An arginine on a β-strand marks this site on small ribosomal subunit protein bS6 from the Microgenomates group, with hydrophobic residues lying nearby. The binder is a nanobody, and numbering is sequential along each chain. All structures and changes in binding here come from computation rather than measurement.

Target sequence: MILFRAMRTYELVLILKNSLSEEKRKKLLESLKKTLGSLKVAKEEILGEKALAYPIKKEKSGYYYILSLEGETISLDFEKKLTVQEDILRHLVVRKK

Starting nanobody: EVQLLESGGGEVQPGGSLRLSCAASGFTFRSYFMSWYRQAPGKQREWVSTILADPPQQYAESVKGRFTISRDNAKNTLYLQMSSLRAEDTAVYYCAKNKNPNYADGDDDDYDYWGQGTLVTVKP

Structure prediction before any mutation:
Amino acid sequence: MILFRAMRTYELVLILKNSLSEEKRKKLLESLKKTLGSLKVAKEEILGEKALAYPIKKEKSGYYYILSLEGETISLDFEKKLTVQEDILRHLVVRKK
Amino acid sequence: EVQLLESGGGEVQPGGSLRLSCAASGFTFRSYFMSWYRQAPGKQREWVSTILADPPQQYAESVKGRFTISRDNAKNTLYLQMSSLRAEDTAVYYCAKNKNPNYADGDDDDYDYWGQGTLVTVKP
Repeated sequence: MILFRAMRTYELVLILKNSLSEEKRKKLLESLKKTLGSLKVAKEEILGEKALAYPIKKEKSGYYYILSLEGETISLDFEKKLTVQEDILRHLVVRKK
Repeated sequence: EVQLLESGGGEVQPGGSLRLSCAASGFTFRSYFMSWYRQAPGKQREWVSTILADPPQQYAESVKGRFTISRDNAKNTLYLQMSSLRAEDTAVYYCAKNKNPNYADGDDDDYDYWGQGTLVTVKP
């Protein structure tokens, strides 16, 4: 077994448009998860609606998720999807380990 | 250009509290994730906490429930409220601005800018 690389742990903060329906938010999350590559979702937390420090895409609030991810590395496809998806107001990837 | 200046460090008794501040300038402060790191003598620098927009905040497990990160975007200032301090919290604390507005990493190579640090000493 080639386990010479350390397993990495990330936290992903996602801020979605608060104007999306719950159904559309779920579909967006599922489409994002398909691009994770070697990463797996260890935990998903729904924080819900929170005010933004400044308007983003004319939204004054966002709908917050936190995903705990485990695996080797963030894939380029996942990063690109986070960046280009109109319904994602903002995201933050924090490498914890 | 980019400047980060930490302050508020000092000596404190176990169980005590301190509030660290980081004055930021040279960039659009409110648009960036901001982080606190710390480095104890003989150890690698370790991630403590990260804040995007208040909220959400993220914390290392070792400080959860004791430390609170916050920011004041009108004053371009980042804070770390520390309580229930322990000897193992003794370290130089650093303010950091992310290299990328969407990514925070505990590896020093991924951060563009670091402050000079402020020393926190928890005495026996």

That arginine is the target's Arg90, and all three of the nanobody's CDR loops initially touch it. Each round tries substitutions on the incumbent, the best design so far.

## Round 1

Does p.Phe33Asp in CDR1 gain or lose affinity against the incumbent?

It is predicted to lose affinity. Phe33 rests against the target's Arg90, His91 and Leu92, whereas the variant cannot be placed reliably. Aspartate might seem a partner for arginine, but it probably cannot replace the ring's nonpolar surface.

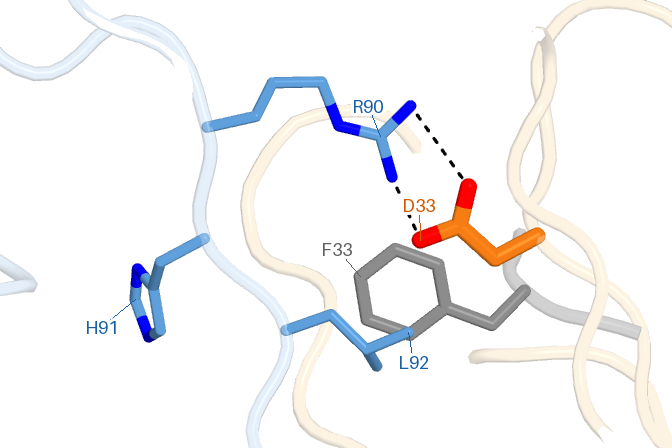
Close-up of p.Phe33Asp, with the old side chain gray, the new one orange, and target Arg90, His91 and Leu92 blue. Only one of the repeated predictions is pictured each time, with dashes for its possible hydrogen bonds; the discussion ignores those that don't recur across predictions.

## Round 2

Is p.Ser31Ile/p.Phe33Leu/p.Pro55Leu better, worse or the same for binding?

About the same, by prediction, so it is not kept. Ile31 retains the backbone hydrogen bond to target Arg90, Leu33 touches only target Leu92, and position 55 trades target Lys50 for Val13. The pose shifts, and new contacts, including a salt bridge from binder Asp107 to target Lys97, may offset the lost packing.

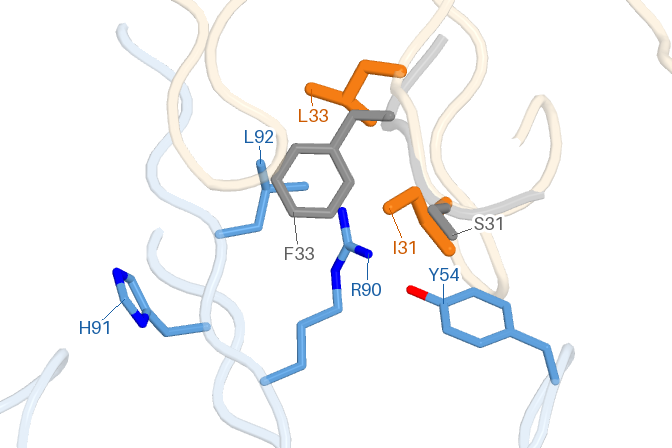
Substitutions p.Phe33Leu and p.Ser31Ile with target Tyr54, Arg90, His91 and Leu92.

## Round 3

Does p.Gln58Asp/p.Tyr103Ile/p.Asp105Ser impair binding?

Yes, predicted binding is impaired, and no trustworthy pose emerges. In the incumbent, Gln58 grazes target Glu11, Tyr103 lies on target Val93, and Asp105 forms a salt bridge with target Arg95. An acid near Glu11 could be repelled, but the three effects cannot be separated.

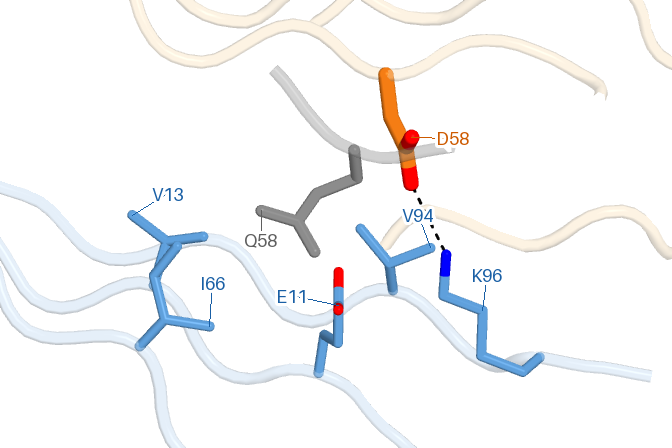
Substitution p.Gln58Asp with target Glu11, Val13 and Ile66.

## Round 4

Is affinity gained or lost with p.Ser31Asn/p.Pro56Gly/p.Gly106Thr?

Neither, in the model, and the incumbent stays. Gly56 gives up most of proline's packing against target Val13 and Tyr64. In a shifted pose, Thr106 takes over from binder Asn102 in bonding to the backbone of target Val93, and also reaches Val94 and Arg95. Gains and losses appear to cancel.

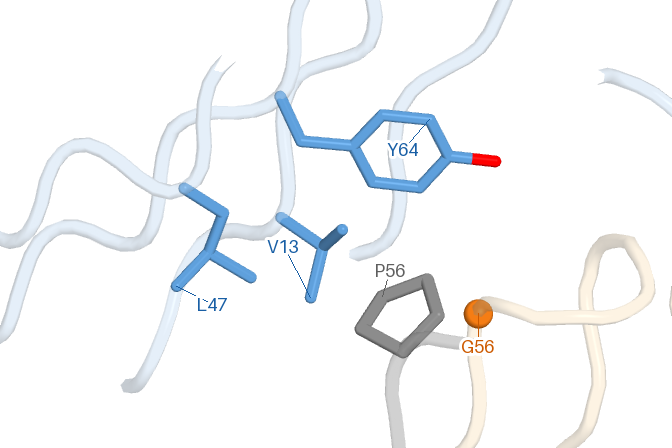
Substitution p.Pro56Gly with target Val13, Leu47 and Tyr64.

## Round 5

Does p.Ser31Asn/p.Phe33Asp/p.Asp105Ser bind better, worse or the same?

Worse, as computed, with no dependable structure. It removes both the ring lying on target Arg90, His91 and Leu92 and the charge paired with target Arg95. Round 1 suggests that p.Phe33Asp could be enough to explain this.

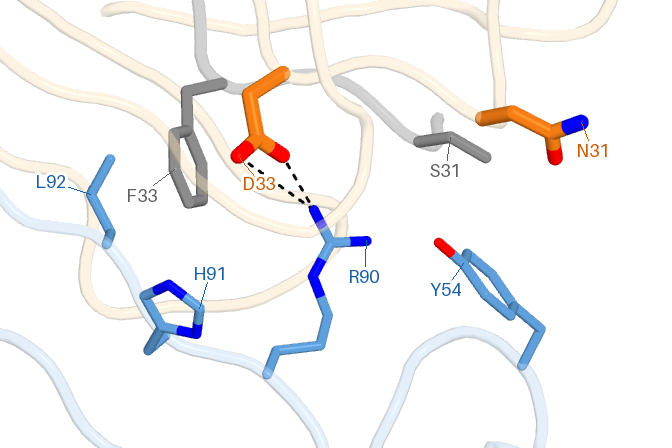
Substitutions p.Phe33Asp and p.Ser31Asn with target Tyr54, Arg90, His91 and Leu92.

## Round 6

Does p.Ser31Thr in CDR1 weaken binding?

No, predicted binding is left intact, though the substitution is not adopted. Threonine adds a contact with target Tyr54 and keeps the hydrogen bond to target Arg90. That bond uses the binder's backbone, which may explain why isoleucine and asparagine can also preserve it.

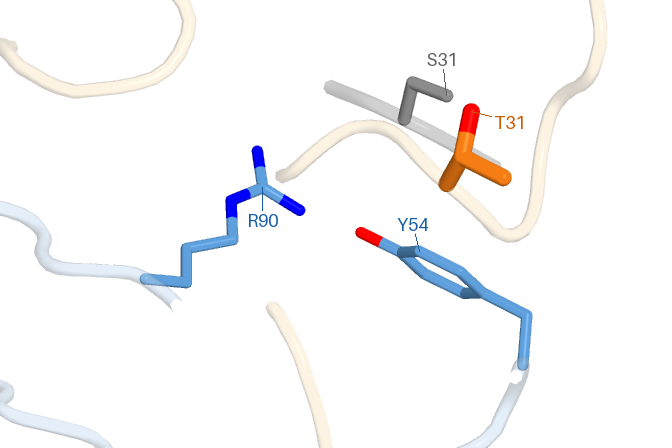
Substitution p.Ser31Thr with target Tyr54 and Arg90.

## Round 7

Does p.Arg30Lys/p.Pro56Ala raise or lower affinity?

It lowers predicted affinity, leaving the pose uncertain. In the incumbent, Arg30 leans on target Tyr54, and Pro56 on target Val13 and Tyr64. Either change could matter, although the glycine tolerated in round 4 cautions against blaming position 56 alone.

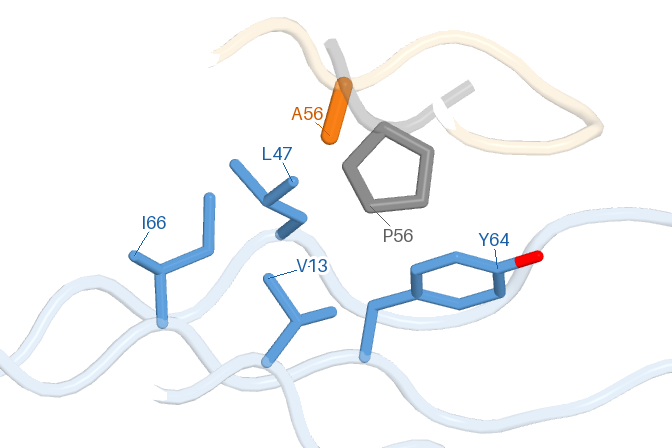
Substitution p.Pro56Ala with target Val13, Leu47, Tyr64 and Ile66.

## Round 8

Is p.Asn98Phe in CDR3 better than the incumbent, worse or the same?

About the same in modelled binding, so it is set aside. Asn98 has no lasting contact, while phenylalanine reaches target Leu92. Nearby, binder Asn102 switches its backbone pairing from target Val93 to His91, so contacts rearrange without evident benefit.

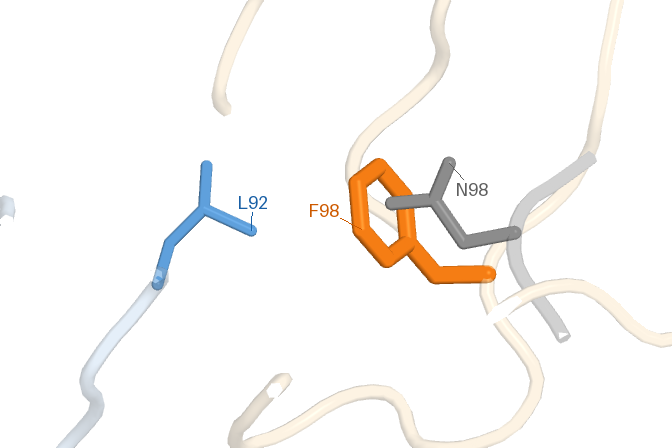
Substitution p.Asn98Phe with target Leu92.

## Round 9

Is binding impaired by p.Phe33His/p.Ala53Ser/p.Asp105Ser?

Yes, it is expected to be, and the variant has no reliable placement. Binder Ala53 has no steady contact to lose. Likelier causes are the more polar ring facing target Leu92 or the missing salt bridge to target Arg95, though neither is isolated.

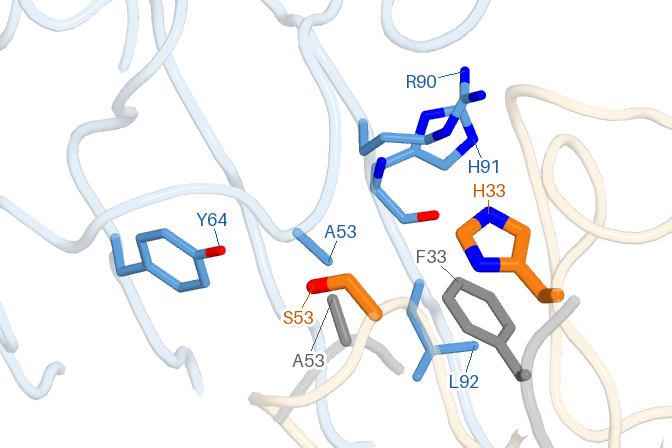
Substitutions p.Phe33His and p.Ala53Ser with target Ala53, Tyr64, Arg90, His91 and Leu92.

## Round 10

Does p.Thr50Gln/p.Asp105Ala gain or lose affinity?

It loses affinity in the prediction, which yields no convincing pose. Thr50 only brushes target Leu92, and a longer polar side chain may fit poorly there. Alanine also cannot keep the salt bridge to target Arg95.

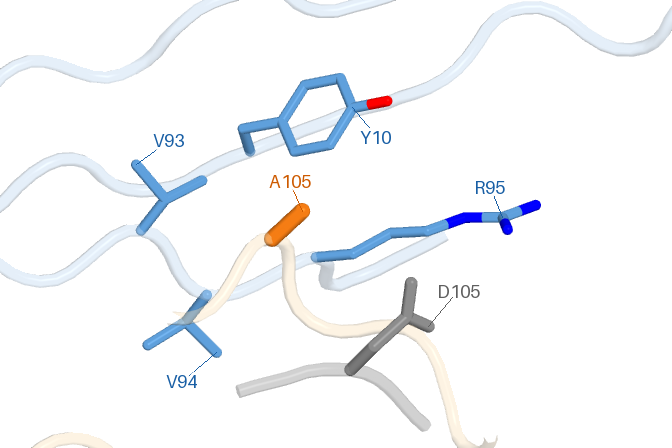
Substitution p.Asp105Ala, laid onto the earlier design's pose, with target Tyr10, Val93, Val94 and Arg95.

## Round 11

Is p.Gln58Arg in CDR2 better, worse or the same for binding?

Better, by prediction, and it becomes the incumbent. Glutamine merely skims target Glu11, Val13 and Ile66, whereas arginine forms a salt bridge with Glu11 and lies against Ile66. Its reach and positive charge seem to outweigh a lost contact between binder Pro55 and target Lys50.

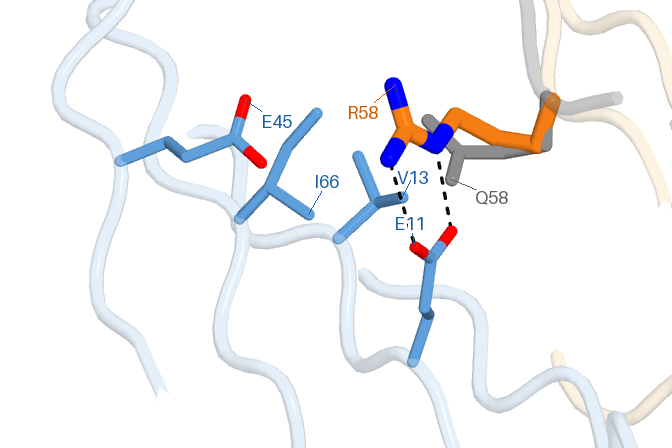
Substitution p.Gln58Arg with target Glu11, Val13, Glu45 and Ile66.

## Round 12

Does p.Thr50Asp/p.Leu52Ala in CDR2 impair binding?

Yes, predicted binding is severely impaired, and no credible pose remains. In the incumbent, binder Thr50 and Leu52 cover target Val94 and Leu92, respectively. Adding a charge while trimming a nonpolar side chain probably suits this hydrophobic patch badly.

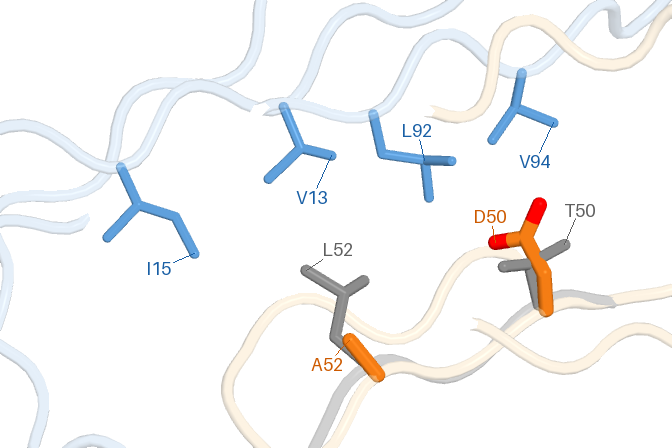
Substitutions p.Leu52Ala and p.Thr50Asp, laid onto the earlier design's pose, with target Val13, Ile15, Leu92 and Val94.

## Round 13

Is affinity gained or lost with p.Arg58Tyr/p.Asp105Ser?

It is lost, according to the model. Tyr58 hydrogen-bonds to target Glu11 and Ser105 still touches target Arg95, but both salt bridges disappear, as does the packing of binder Trp47 on target Val94 and Lys96. Neutral contacts seem a poor exchange in this pose.

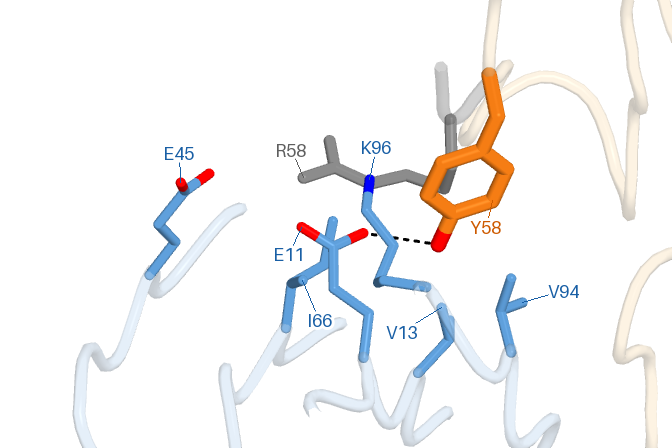
Substitution p.Arg58Tyr with target Glu11, Ile66, Val94 and Lys96.

## Round 14

Does p.Pro56Leu/p.Asp105Ser/p.Gly106Phe bind better, worse or the same?

Better, as computed, and all three substitutions carry forward. The pose shifts, Leu56 keeps contact with target Tyr64, and Ser105 gives up the salt bridge to target Arg95. Where glycine has no stable contact, Phe106 nestles against target Tyr10, Ile74, Val93 and Val94 and pairs with the backbone of Val93. This packing plausibly repays the lost bridge, although no variant tests it alone.

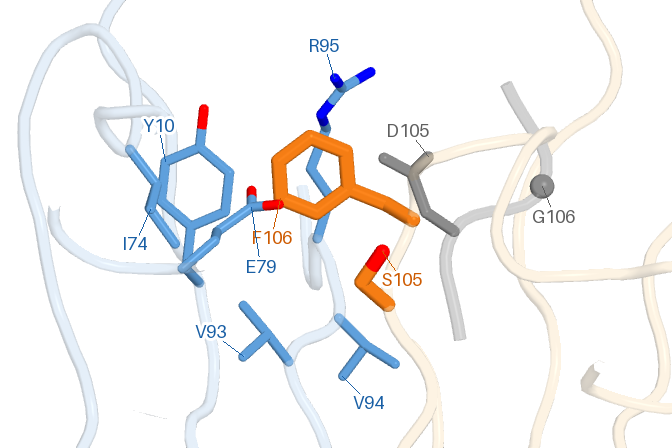
Substitutions p.Gly106Phe and p.Asp105Ser, with the old binder laid onto the new pose, beside target Tyr10, Ile74, Glu79, Val93 and Arg95.

## Round 15

Does p.Gln57Glu/p.Asp110Ser weaken binding?

No, it improves predicted binding and becomes the incumbent. Neither new side chain holds onto the target. However, Ser110 removes a negative charge near target Glu79, and binder Asp107 no longer sits near that glutamate either. Reduced repulsion is a reasonable explanation, though Glu57 may contribute.

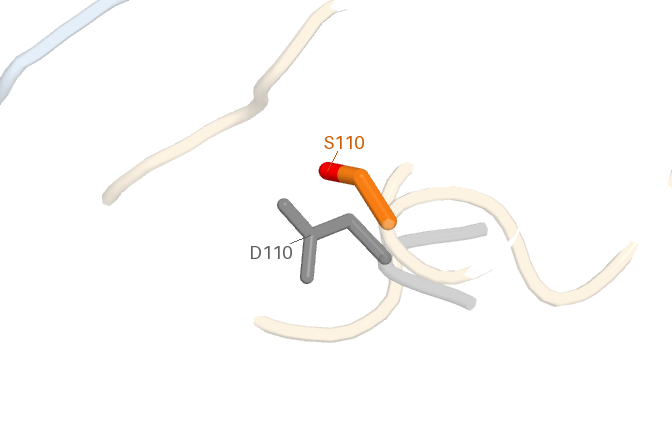
Substitution p.Asp110Ser, with no target residue close enough to draw.

## Round 16

Does p.Tyr103Arg/p.Ser105His in CDR3 raise or lower affinity?

It lowers the expected affinity. Tyr103 spans target Thr83 and His91, while arginine keeps only His91, adding a hydrogen bond to it. His105 retains serine's hydrogen bond to target Glu79 and adds packing. Losing the aromatic ring may be the cost, but the contacts do not settle it.

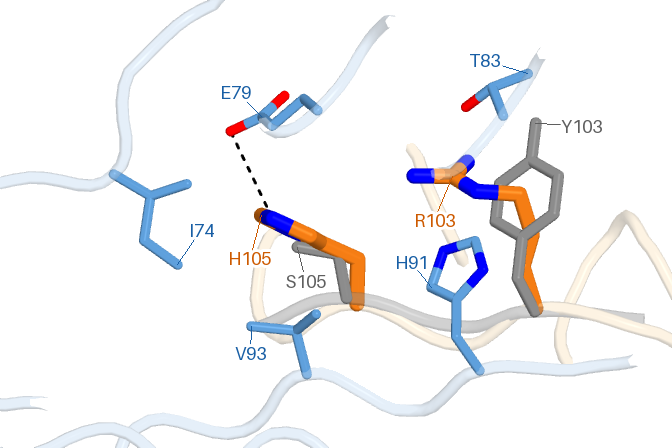
Substitutions p.Ser105His and p.Tyr103Arg with target Glu79, Thr83, His91 and Val93.

## Round 17

Is p.Leu56Pro in CDR2 better, worse or the same for binding?

Worse, in the prediction. Both side chains touch target Leu47 and Tyr64, so local contacts explain little. Proline may reshape the loop, since binder Asp54 loses contact with target Leu52; binder Asn102 also lets go of target Arg90. This reversal suggests that leucine contributes in its own right.

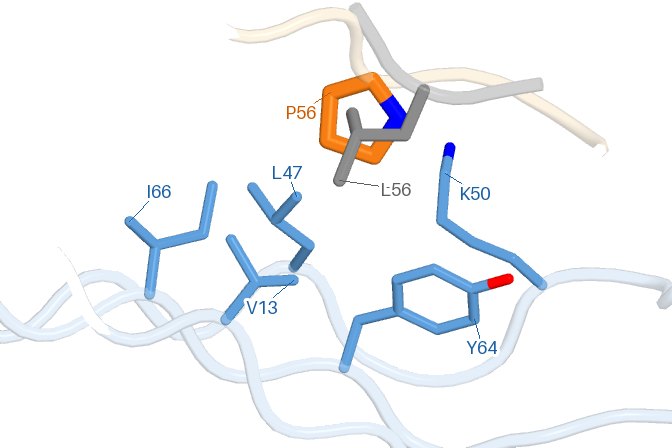
Substitution p.Leu56Pro with target Val13, Leu47 and Tyr64.

## Round 18

Does p.Asp54Thr in CDR2 impair binding?

Yes, modelled binding suffers. Asp54 forms a salt bridge with target Arg90, rests on the target's Leu52 and Ala53, and hydrogen-bonds to that alanine's backbone. Threonine sustains none of these contacts, suggesting that the carboxylate matters here.

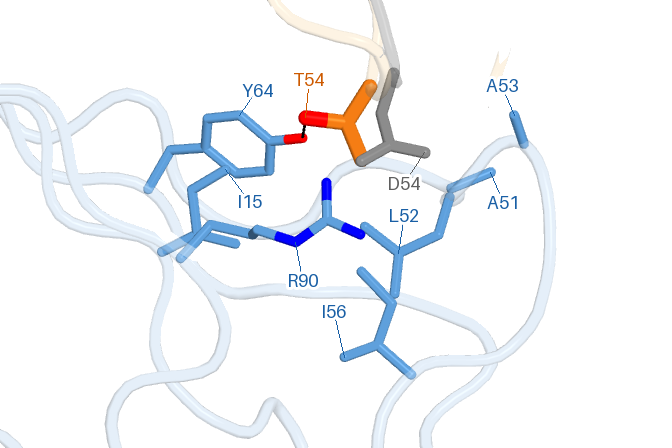
Substitution p.Asp54Thr with target Leu52, Ala53, Tyr64 and Arg90.

## What does this target want from a binder?

The best design is the incumbent from round 15, p.Pro56Leu/p.Gln57Glu/p.Gln58Arg/p.Asp105Ser/p.Gly106Phe/p.Asp110Ser. It is predicted to bind far better than the starting nanobody, with a confidently modelled interface.

Its sequence: EVQLLESGGGEVQPGGSLRLSCAASGFTFRSYFMSWYRQAPGKQREWVSTILADPLERYAESVKGRFTISRDNAKNTLYLQMSSLRAEDTAVYYCAKNKNPNYASFDDDSYDYWGQGTLVTVKP

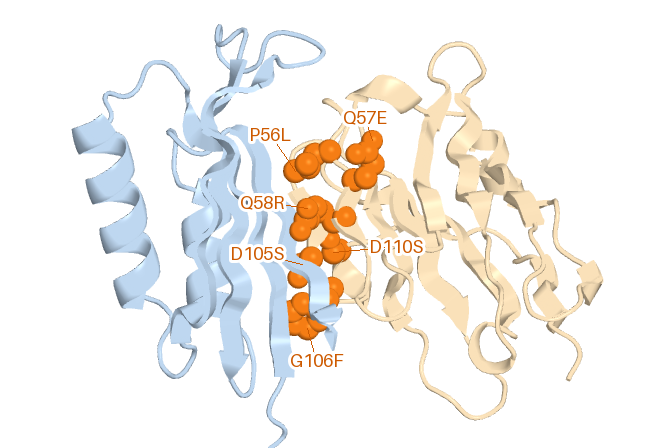
The whole final complex, with the target pale blue, the binder pale orange, and side chains that differ from the start as orange spheres.

The predictions favor nonpolar cover for the target's strands: binder Phe33 over Arg90, His91 and Leu92, Leu56 against Leu47 and Tyr64, and framework Trp47 on Val94 and Lys96. In CDR3, the favored design sets aromatic Tyr103 against target Thr83 and His91, and Phe106 against target Tyr10, Ile74 and Val93. Binder residues 102, 104 and 106 add backbone pairing along target His91 and Val93.

They also favor matched charges, with an acid at binder position 54 for target Arg90 and an arginine at 58 for target Glu11. Near target Glu79, small neutral residues at binder positions 105 and 110 appear suitable, although each arrives with other substitutions.

The predictions disfavor aspartate at binder position 33, and especially an acid at 50 combined with a shortened side chain at 52. Giving up binder Asp105 comes out ahead only alongside Leu56 and Phe106, so its salt bridge seems worth trading only when new packing takes its place.